# Designing a minibinder against a CdiI immunity protein

The target is a CdiI immunity protein domain-containing protein from Gammaproteobacteria.

Target sequence: MVKKVDTMSPMKISIGSIFAAYYGFGFEAYPKASRERLEELVGSENLRDSEKLIEEVVSELGQLRPDWSTQSLESVGDWVKVQMLATRPTLDGLSLDTLAWVFTWSNR

Starting binder: MTERERALLEKILARLKRRIGDLPNPERARAKIRIVEAILNGEEPDPEDLALFDNEDGFIASLGPPTAEDRDLLEEILKRYVKRRFQ

The two are predicted to dock like this:
Amino acid sequence: MVKKVDTMSPMKISIGSIFAAYYGFGFEAYPKASRERLEELVGSENLRDSEKLIEEVVSELGQLRPDWSTQSLESVGDWVKVQMLATRPTLDGLSLDTLAWVFTWSNR
Amino acid sequence: MTERERALLEKILARLKRRIGDLPNPERARAKIRIVEAILNGEEPDPEDLALFDNEDGFIASLGPPTAEDRDLLEEILKRYVKRRFQ
Repeated sequence: MVKKVDTMSPMKISIGSIFAAYYGFGFEAYPKASRERLEELVGSENLRDSEKLIEEVVSELGQLRPDWSTQSLESVGDWVKVQMLATRPTLDGLSLDTLAWVFTWSNR
Repeated sequence: MTERERALLEKILARLKRRIGDLPNPERARAKIRIVEAILNGEEPDPEDLALFDNEDGFIASLGPPTAEDRDLLEEILKRYVKRRFQ
């Protein structure tokens, strides 16, 4: 019997699609967290684990302190991606783009 | 105002105050603080402060990022306690 419980296949649901679905990256004008969009993507059985992952990563995001006196909003977004990837090397480009977008809105 | 609503706003206010010198637009940050304080005090926010934000969604996004649950509660708070429109 194959142990299916241990792994969620990255080829079926990418980490970036989880963040993008939750916040609406690519189709919302502003980050708008939605449990409904997340549940549609990951299914009810994976919703709690996915929300927990989002909360952990976003908590780390919220600890970042860029030097706003020397950087533009765009430059800080790029800096955020570098920091988050260093902390979590498994973050894909879509997750990094989403997190930078969320960070720059949260800090406006 | 319920205890849950007050607790969320007080958490947000404390975060805004801790971070005010750490944000790119201090005038916007002070406006966020004044809006949240007005709601907590049972007062209507100053329309000049509300005008700094395009709309409700933009204001809420700037407070966080809130979780889906907190976002839903913030929408309810703004609907119930803020009669004036953003922008």

Every structure and outcome here is a computed prediction, untested by experiment.

Variant 1. S62D/R71P is predicted to be strongly damaging. In the binder, position 62 only grazes the target either way, while Pro71 gives up the packing that Arg71 had against target Lys32. Proline may also disturb the helix it sits in, though we cannot separate the two replacements. The starting design remains the current lead.

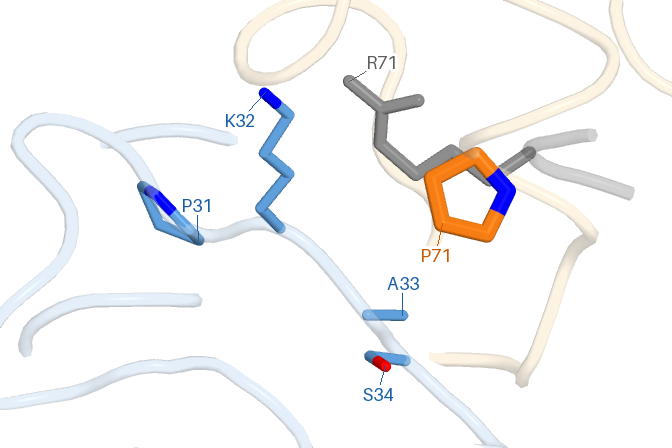
R71P near target Pro31, Lys32, Ala33 and Ser34, with the old side chain gray, the new one orange and the target blue. Only one of the repeated predictions is pictured each time, with dashes for its possible hydrogen bonds; the description keeps to bonds found in a majority of the models.

Variant 2. With D22E/D57N/S62M/A68R, computed binding goes down sharply. No reliable bound arrangement emerges, so we know only the old contacts. Binder Asp22 and Asp57 form salt bridges with target Arg65 and Lys32, and binder Ala68 nestles against target Tyr22, Ala33, Ser34 and Arg35. An arginine there could bring crowding and repulsion, but any of the replacements may contribute.

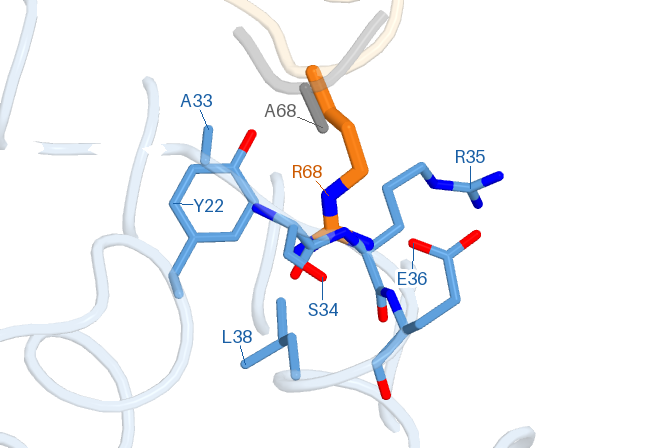
A68R, laid onto the earlier design's pose, near target Tyr22, Ala33, Ser34 and Arg35.

Variant 3. D54E/P66Y is predicted to boost binding. Binder position 54 keeps its hydrogen bond to target Tyr30. In a binder loop, Pro66 hardly reaches the target, whereas Tyr66 lies against target Val58, Leu61, Gly62, Val102 and Ser106, with a backbone hydrogen bond to Tyr23. Covering this largely nonpolar patch plausibly outweighs the contacts lost by binder Gly64 and Pro65. Both replacements enter the current lead.

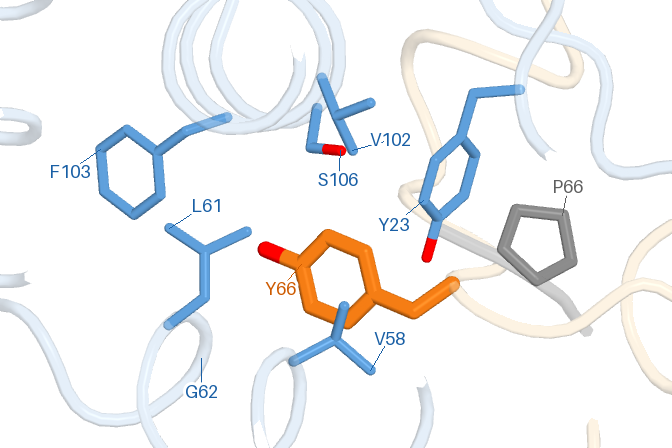
P66Y among target Tyr23, Val58, Leu61, Gly62, Val102 and Ser106.

Variant 4. P24F/T67Y is predicted to be tolerated, with no clear gain. Binder Phe24 keeps proline's contact with target Trp68 and adds Leu73, while binder Tyr67 rests on target Glu55 and Val58, where threonine made little contact. More contact need not mean a better design, and we keep the current lead.

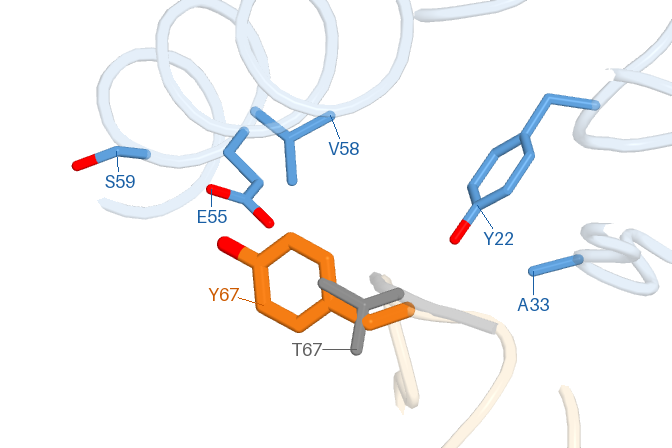
T67Y beside target Glu55, Val58 and Ser59.

Variant 5. Y66E is predicted to diminish binding greatly. The binder's glutamate merely brushes target Tyr23, and the tyrosine's packing and backbone hydrogen bond are gone. This single replacement suggests that the patch around target Val58 and Val102 suits a large ring far better than a charged group that prefers water.

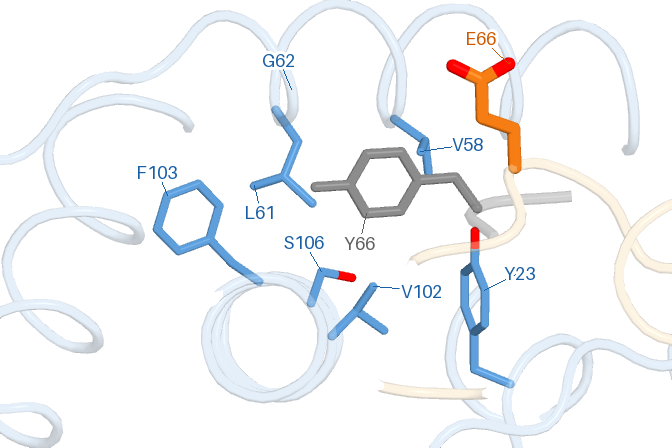
Y66E near target Tyr23, Val58, Leu61 and Val102.

Variant 6. R28S leaves computed binding essentially unchanged. Binder Arg28, in the second helix, hydrogen-bonds to the backbone of target Arg108, which serine scarcely reaches. That bond to the target's last residue apparently contributes little. The current lead retains arginine.

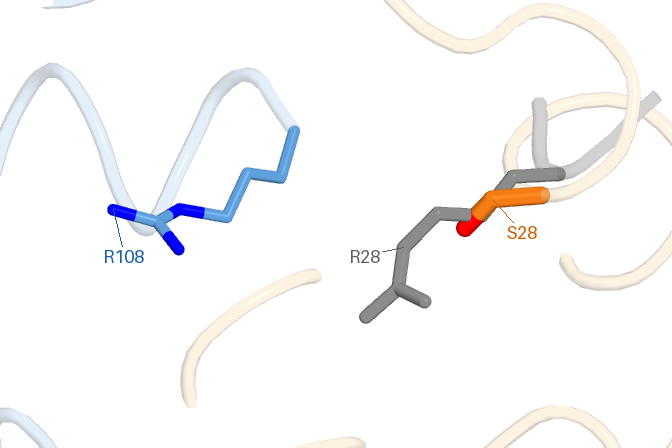
R28S next to target Arg108.

Variant 7. R71Q is predicted to be advantageous. Arg71, in the binder's last helix, holds a positive charge close to target Lys32. Glutamine preserves the packing on target Lys32 and Ala33 without that charge, so relief of repulsion is the likely explanation. This becomes the current lead.

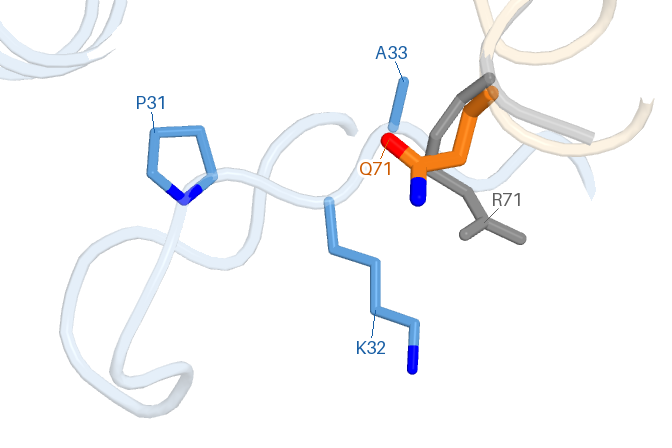
R71Q beside target Pro31, Lys32 and Ala33.

Variant 8. For D22N/R28K, computed binding goes down steeply. Both binder positions touch the target only lightly, before and after, so their own contacts explain little. Elsewhere, binder Tyr66 loses its packing on target Val58 and Val102, which may matter more.

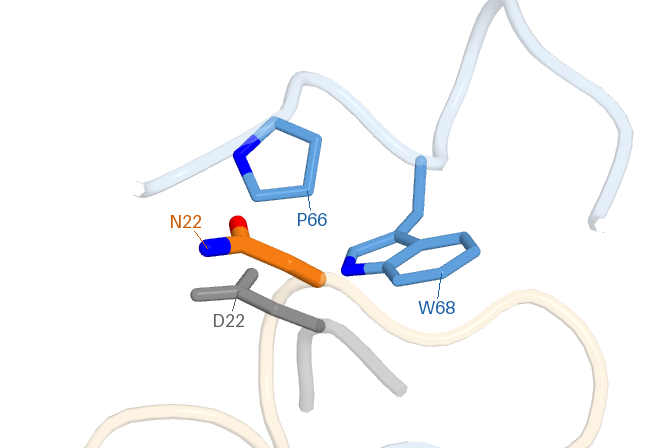
D22N near target Pro66 and Trp68.

Variant 9. L23Y/Q71L is predicted to be damaging. Binder Tyr23 rests on target Asn107 as leucine did, and binder Leu71 still meets target Lys32 and Ala33. The cost may lie at binder Tyr66, which slips off target Val58 and Val102 and loses its backbone bond to target Tyr23.

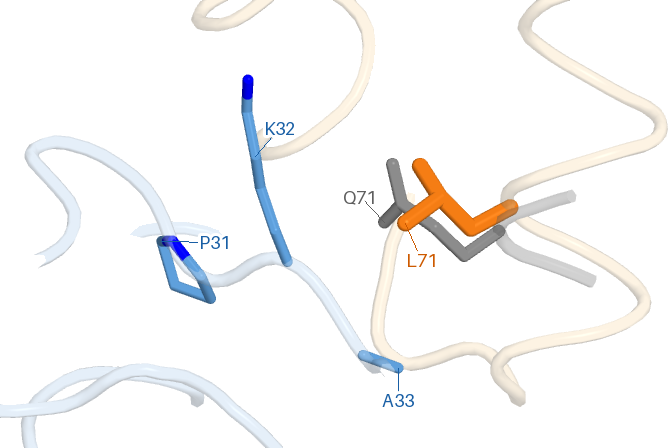
Q71L beside target Pro31, Lys32 and Ala33.

Variant 10. D22N alone is predicted to diminish binding. Yet binder Asn22 gains packing and a backbone hydrogen bond with target Trp68, which aspartate only skims in the current lead. Binder Arg18 also comes near the like-charged target Arg65, perhaps at a cost, but the contacts do not clearly explain the result.

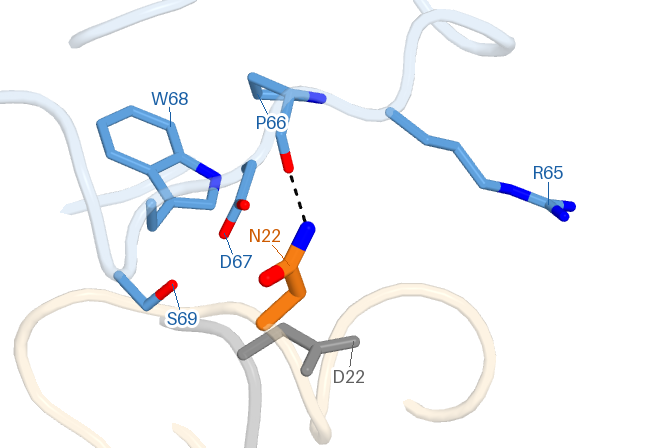
D22N near target Arg65, Pro66, Asp67, Trp68 and Ser69.

Variant 11. With P24Q/K32P, computed binding goes down. Binder Pro24 packs against target Trp68, and binder Lys32 lightly touches target Ser106 and Arg108; neither new residue holds a lasting contact. Losing the tryptophan contact could be responsible, as could putting proline into the binder's second helix.

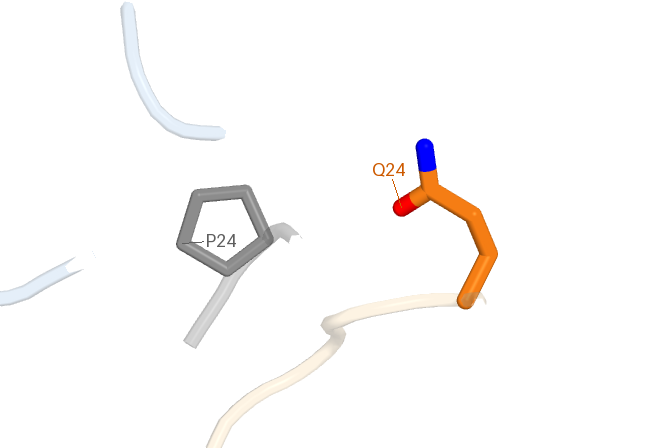
P24Q, with the old binder laid onto the new pose and no target residue close enough to draw.

Variant 12. D22N/L23Q/N55P/G58A is predicted to be advantageous. Binder Asn22 now hydrogen-bonds to the backbone of target Pro66 and Trp68, and binder Gln23 bonds to target Asn107, which leucine could only lean on. Binder Pro55 keeps asparagine's packing on target Tyr30 without its hydrogen bond, while Ala58 adds a methyl group against target Tyr30 and Trp105. Binder Arg19 also gains bonds to target Ser106. Since D22N alone is predicted to be damaging, its effect seems to depend on its partners. All four replacements join the current lead.

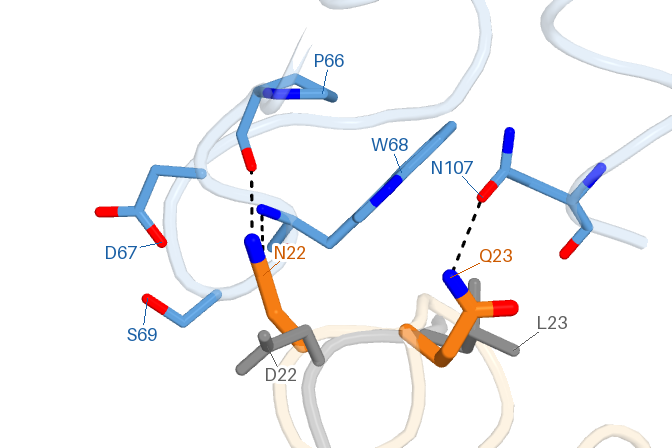
D22N and L23Q near target Pro66, Trp68 and Asn107.

Variant 13. R19S/P55W is predicted to be damaging. From the binder's first helix, Arg19 hydrogen-bonds to both the side chain and backbone of target Ser106, and serine is too short to follow. Binder Trp55 keeps the packing on target Tyr30 and adds a hydrogen bond, so the missing arginine is the likelier cause.

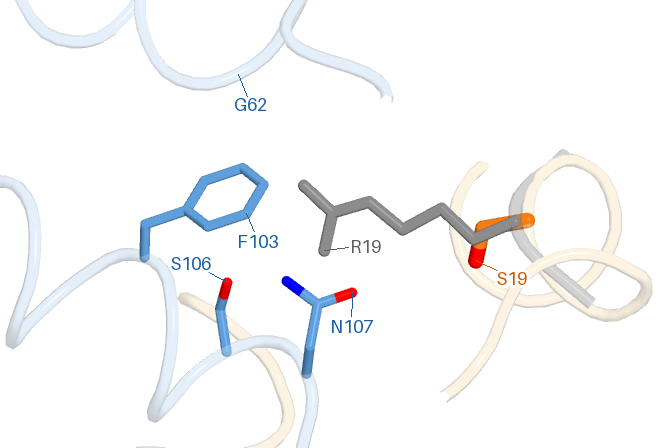
R19S near target Gly62, Phe103, Ser106 and Asn107.

Variant 14. Computed binding goes down substantially with N22D/K32R/T67S/Q71Y. Binder Asp22 loses asparagine's bond to target Pro66, Ser67 lets go of target Glu55, and Arg32 stays peripheral. Binder Tyr71 gains packing and a hydrogen bond at target Pro31, but binder Arg19 and Tyr66 both leave target Ser106. The losses apparently dominate, with no single replacement identifiable as the cause.

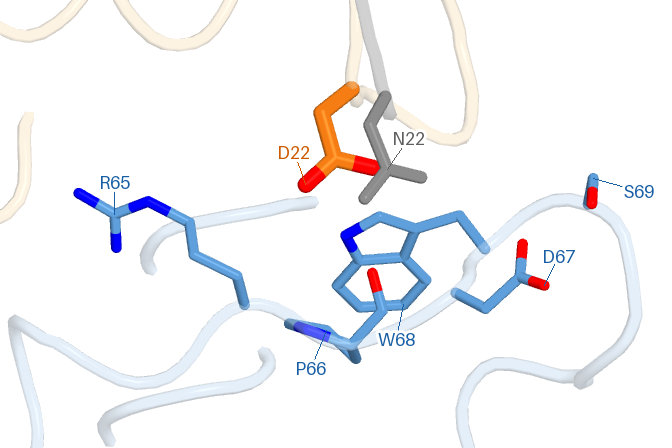
N22D near target Arg65, Pro66, Asp67, Trp68 and Ser69.

Variant 15. P24L/D57R is predicted to diminish binding severely. Binder Leu24 still contacts target Trp68 but trades Asn107 for Leu73. Binder Arg57 stays on target Tyr30, yet the aspartate's salt bridge to target Lys32 is gone. That charge reversal is a plausible cause, although binder Arg19 and Gln23 also lose hydrogen bonds.

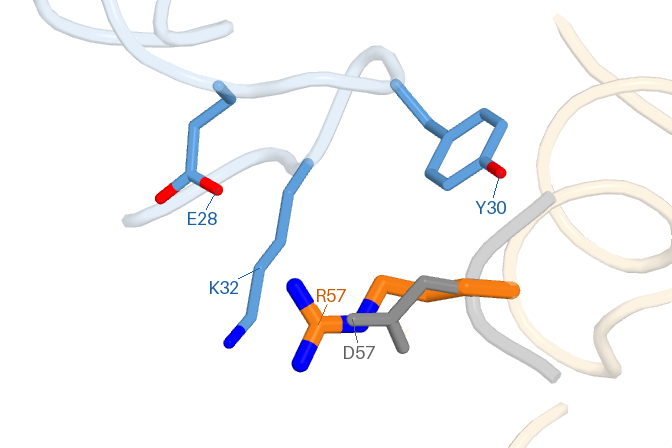
D57R near target Glu28, Tyr30 and Lys32.

Variant 16. P24D on its own is predicted to be damaging. Binder Pro24 sits against target Trp68 and Asn107, whereas aspartate reaches only Leu73, and neighbouring binder Asn22 loses its bonds to the target backbone. Proline probably supplies both a nonpolar face for the tryptophan and a useful loop shape.

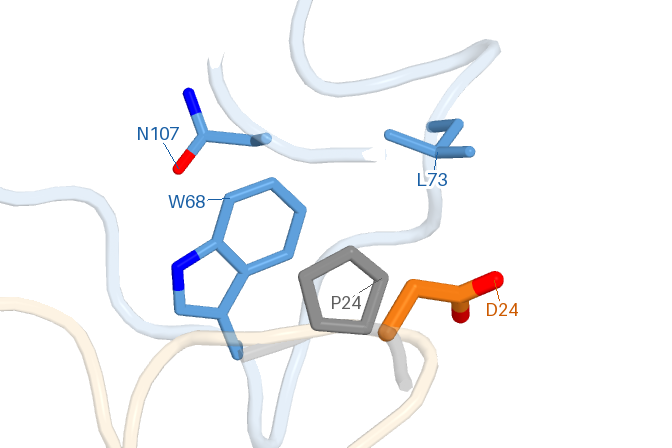
P24D near target Trp68, Leu73 and Asn107.

Variant 17. N22S/P55A/A68L/E75D sends computed binding far down. Binder Ser22 lacks asparagine's hydrogen bonds, Ala55 largely releases target Tyr30, and Asp75 loses glutamate's faint contact with target Lys32. Binder Leu68 keeps the backbone bond to target Tyr22 but no longer packs against that residue or Ser34, suggesting a poorer fit than alanine. These losses may add up.

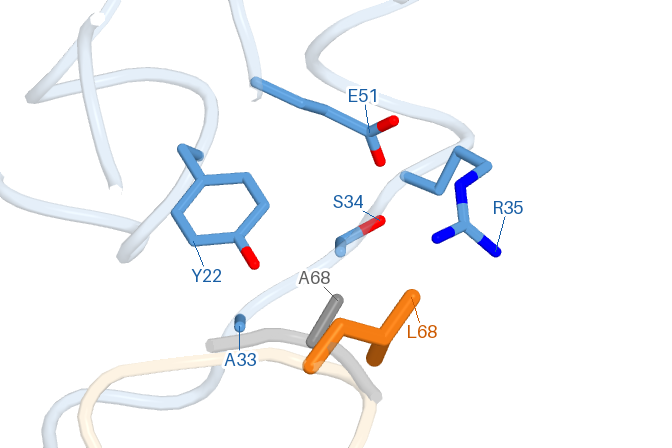
A68L near target Tyr22, Ala33, Ser34 and Arg35.

Variant 18. A61M is predicted to be highly damaging. Ala61, in the binder's fourth helix, fits against target Trp105, while methionine lies on target Pro31 instead. Binder Arg19 and Arg28 lose hydrogen bonds, and binder Ala68 leaves target Ser34. The longer side chain probably does not fit and shifts the binder.

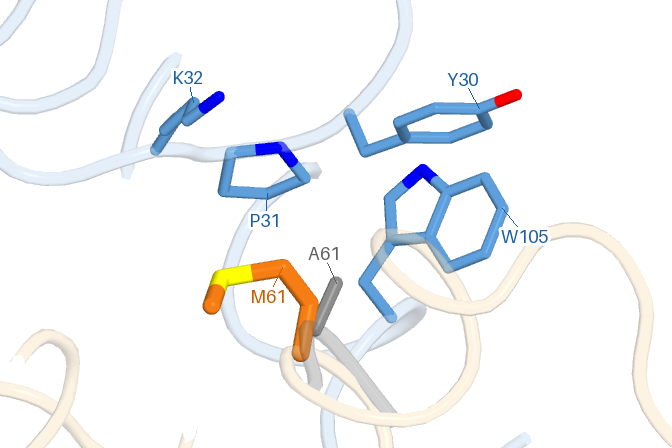
A61M near target Tyr30, Pro31, Lys32 and Trp105.

The best design overall is variant 12, carrying D22N/L23Q/D54E/N55P/G58A/P66Y/R71Q. It is predicted to bind far better than the starting design, with a confidently modelled interface.

Final binder: MTERERALLEKILARLKRRIGNQPNPERARAKIRIVEAILNGEEPDPEDLALFEPEDAFIASLGPYTAEDQDLLEEILKRYVKRRFQ

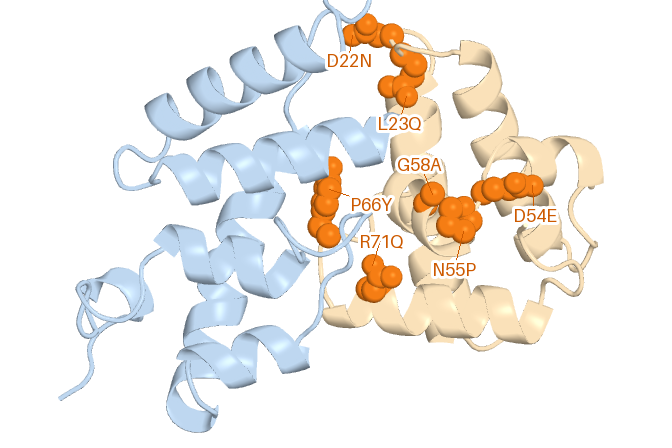
The final complex, with the target pale blue, the binder pale orange and side chains that differ from the start as orange spheres.

So what does this target want? The predictions favor an aromatic residue at binder position 66, covering target Val58, Gly62 and Val102, and a small alanine at 61 against target Trp105. They also favor a neutral glutamine at binder 71 beside target Lys32, and proline at 24 against target Trp68.

The evidence is less direct where replacements came in groups. There the predictions favor binder Asp57 opposite target Lys32, Ala68 against target Tyr22, and compact Pro55 and Ala58 on target Tyr30. Binder Arg19, Asn22 and Gln23 together supply hydrogen bonds to target Ser106, the backbone around Trp68, and Asn107.

The predictions argue against acidic side chains at binder positions 24 and 66, bulk at 61 and probably 68, and positive charge facing target Lys32. Above all, they favor replacements that leave the surrounding contacts in place, since a local gain often comes with a loss elsewhere.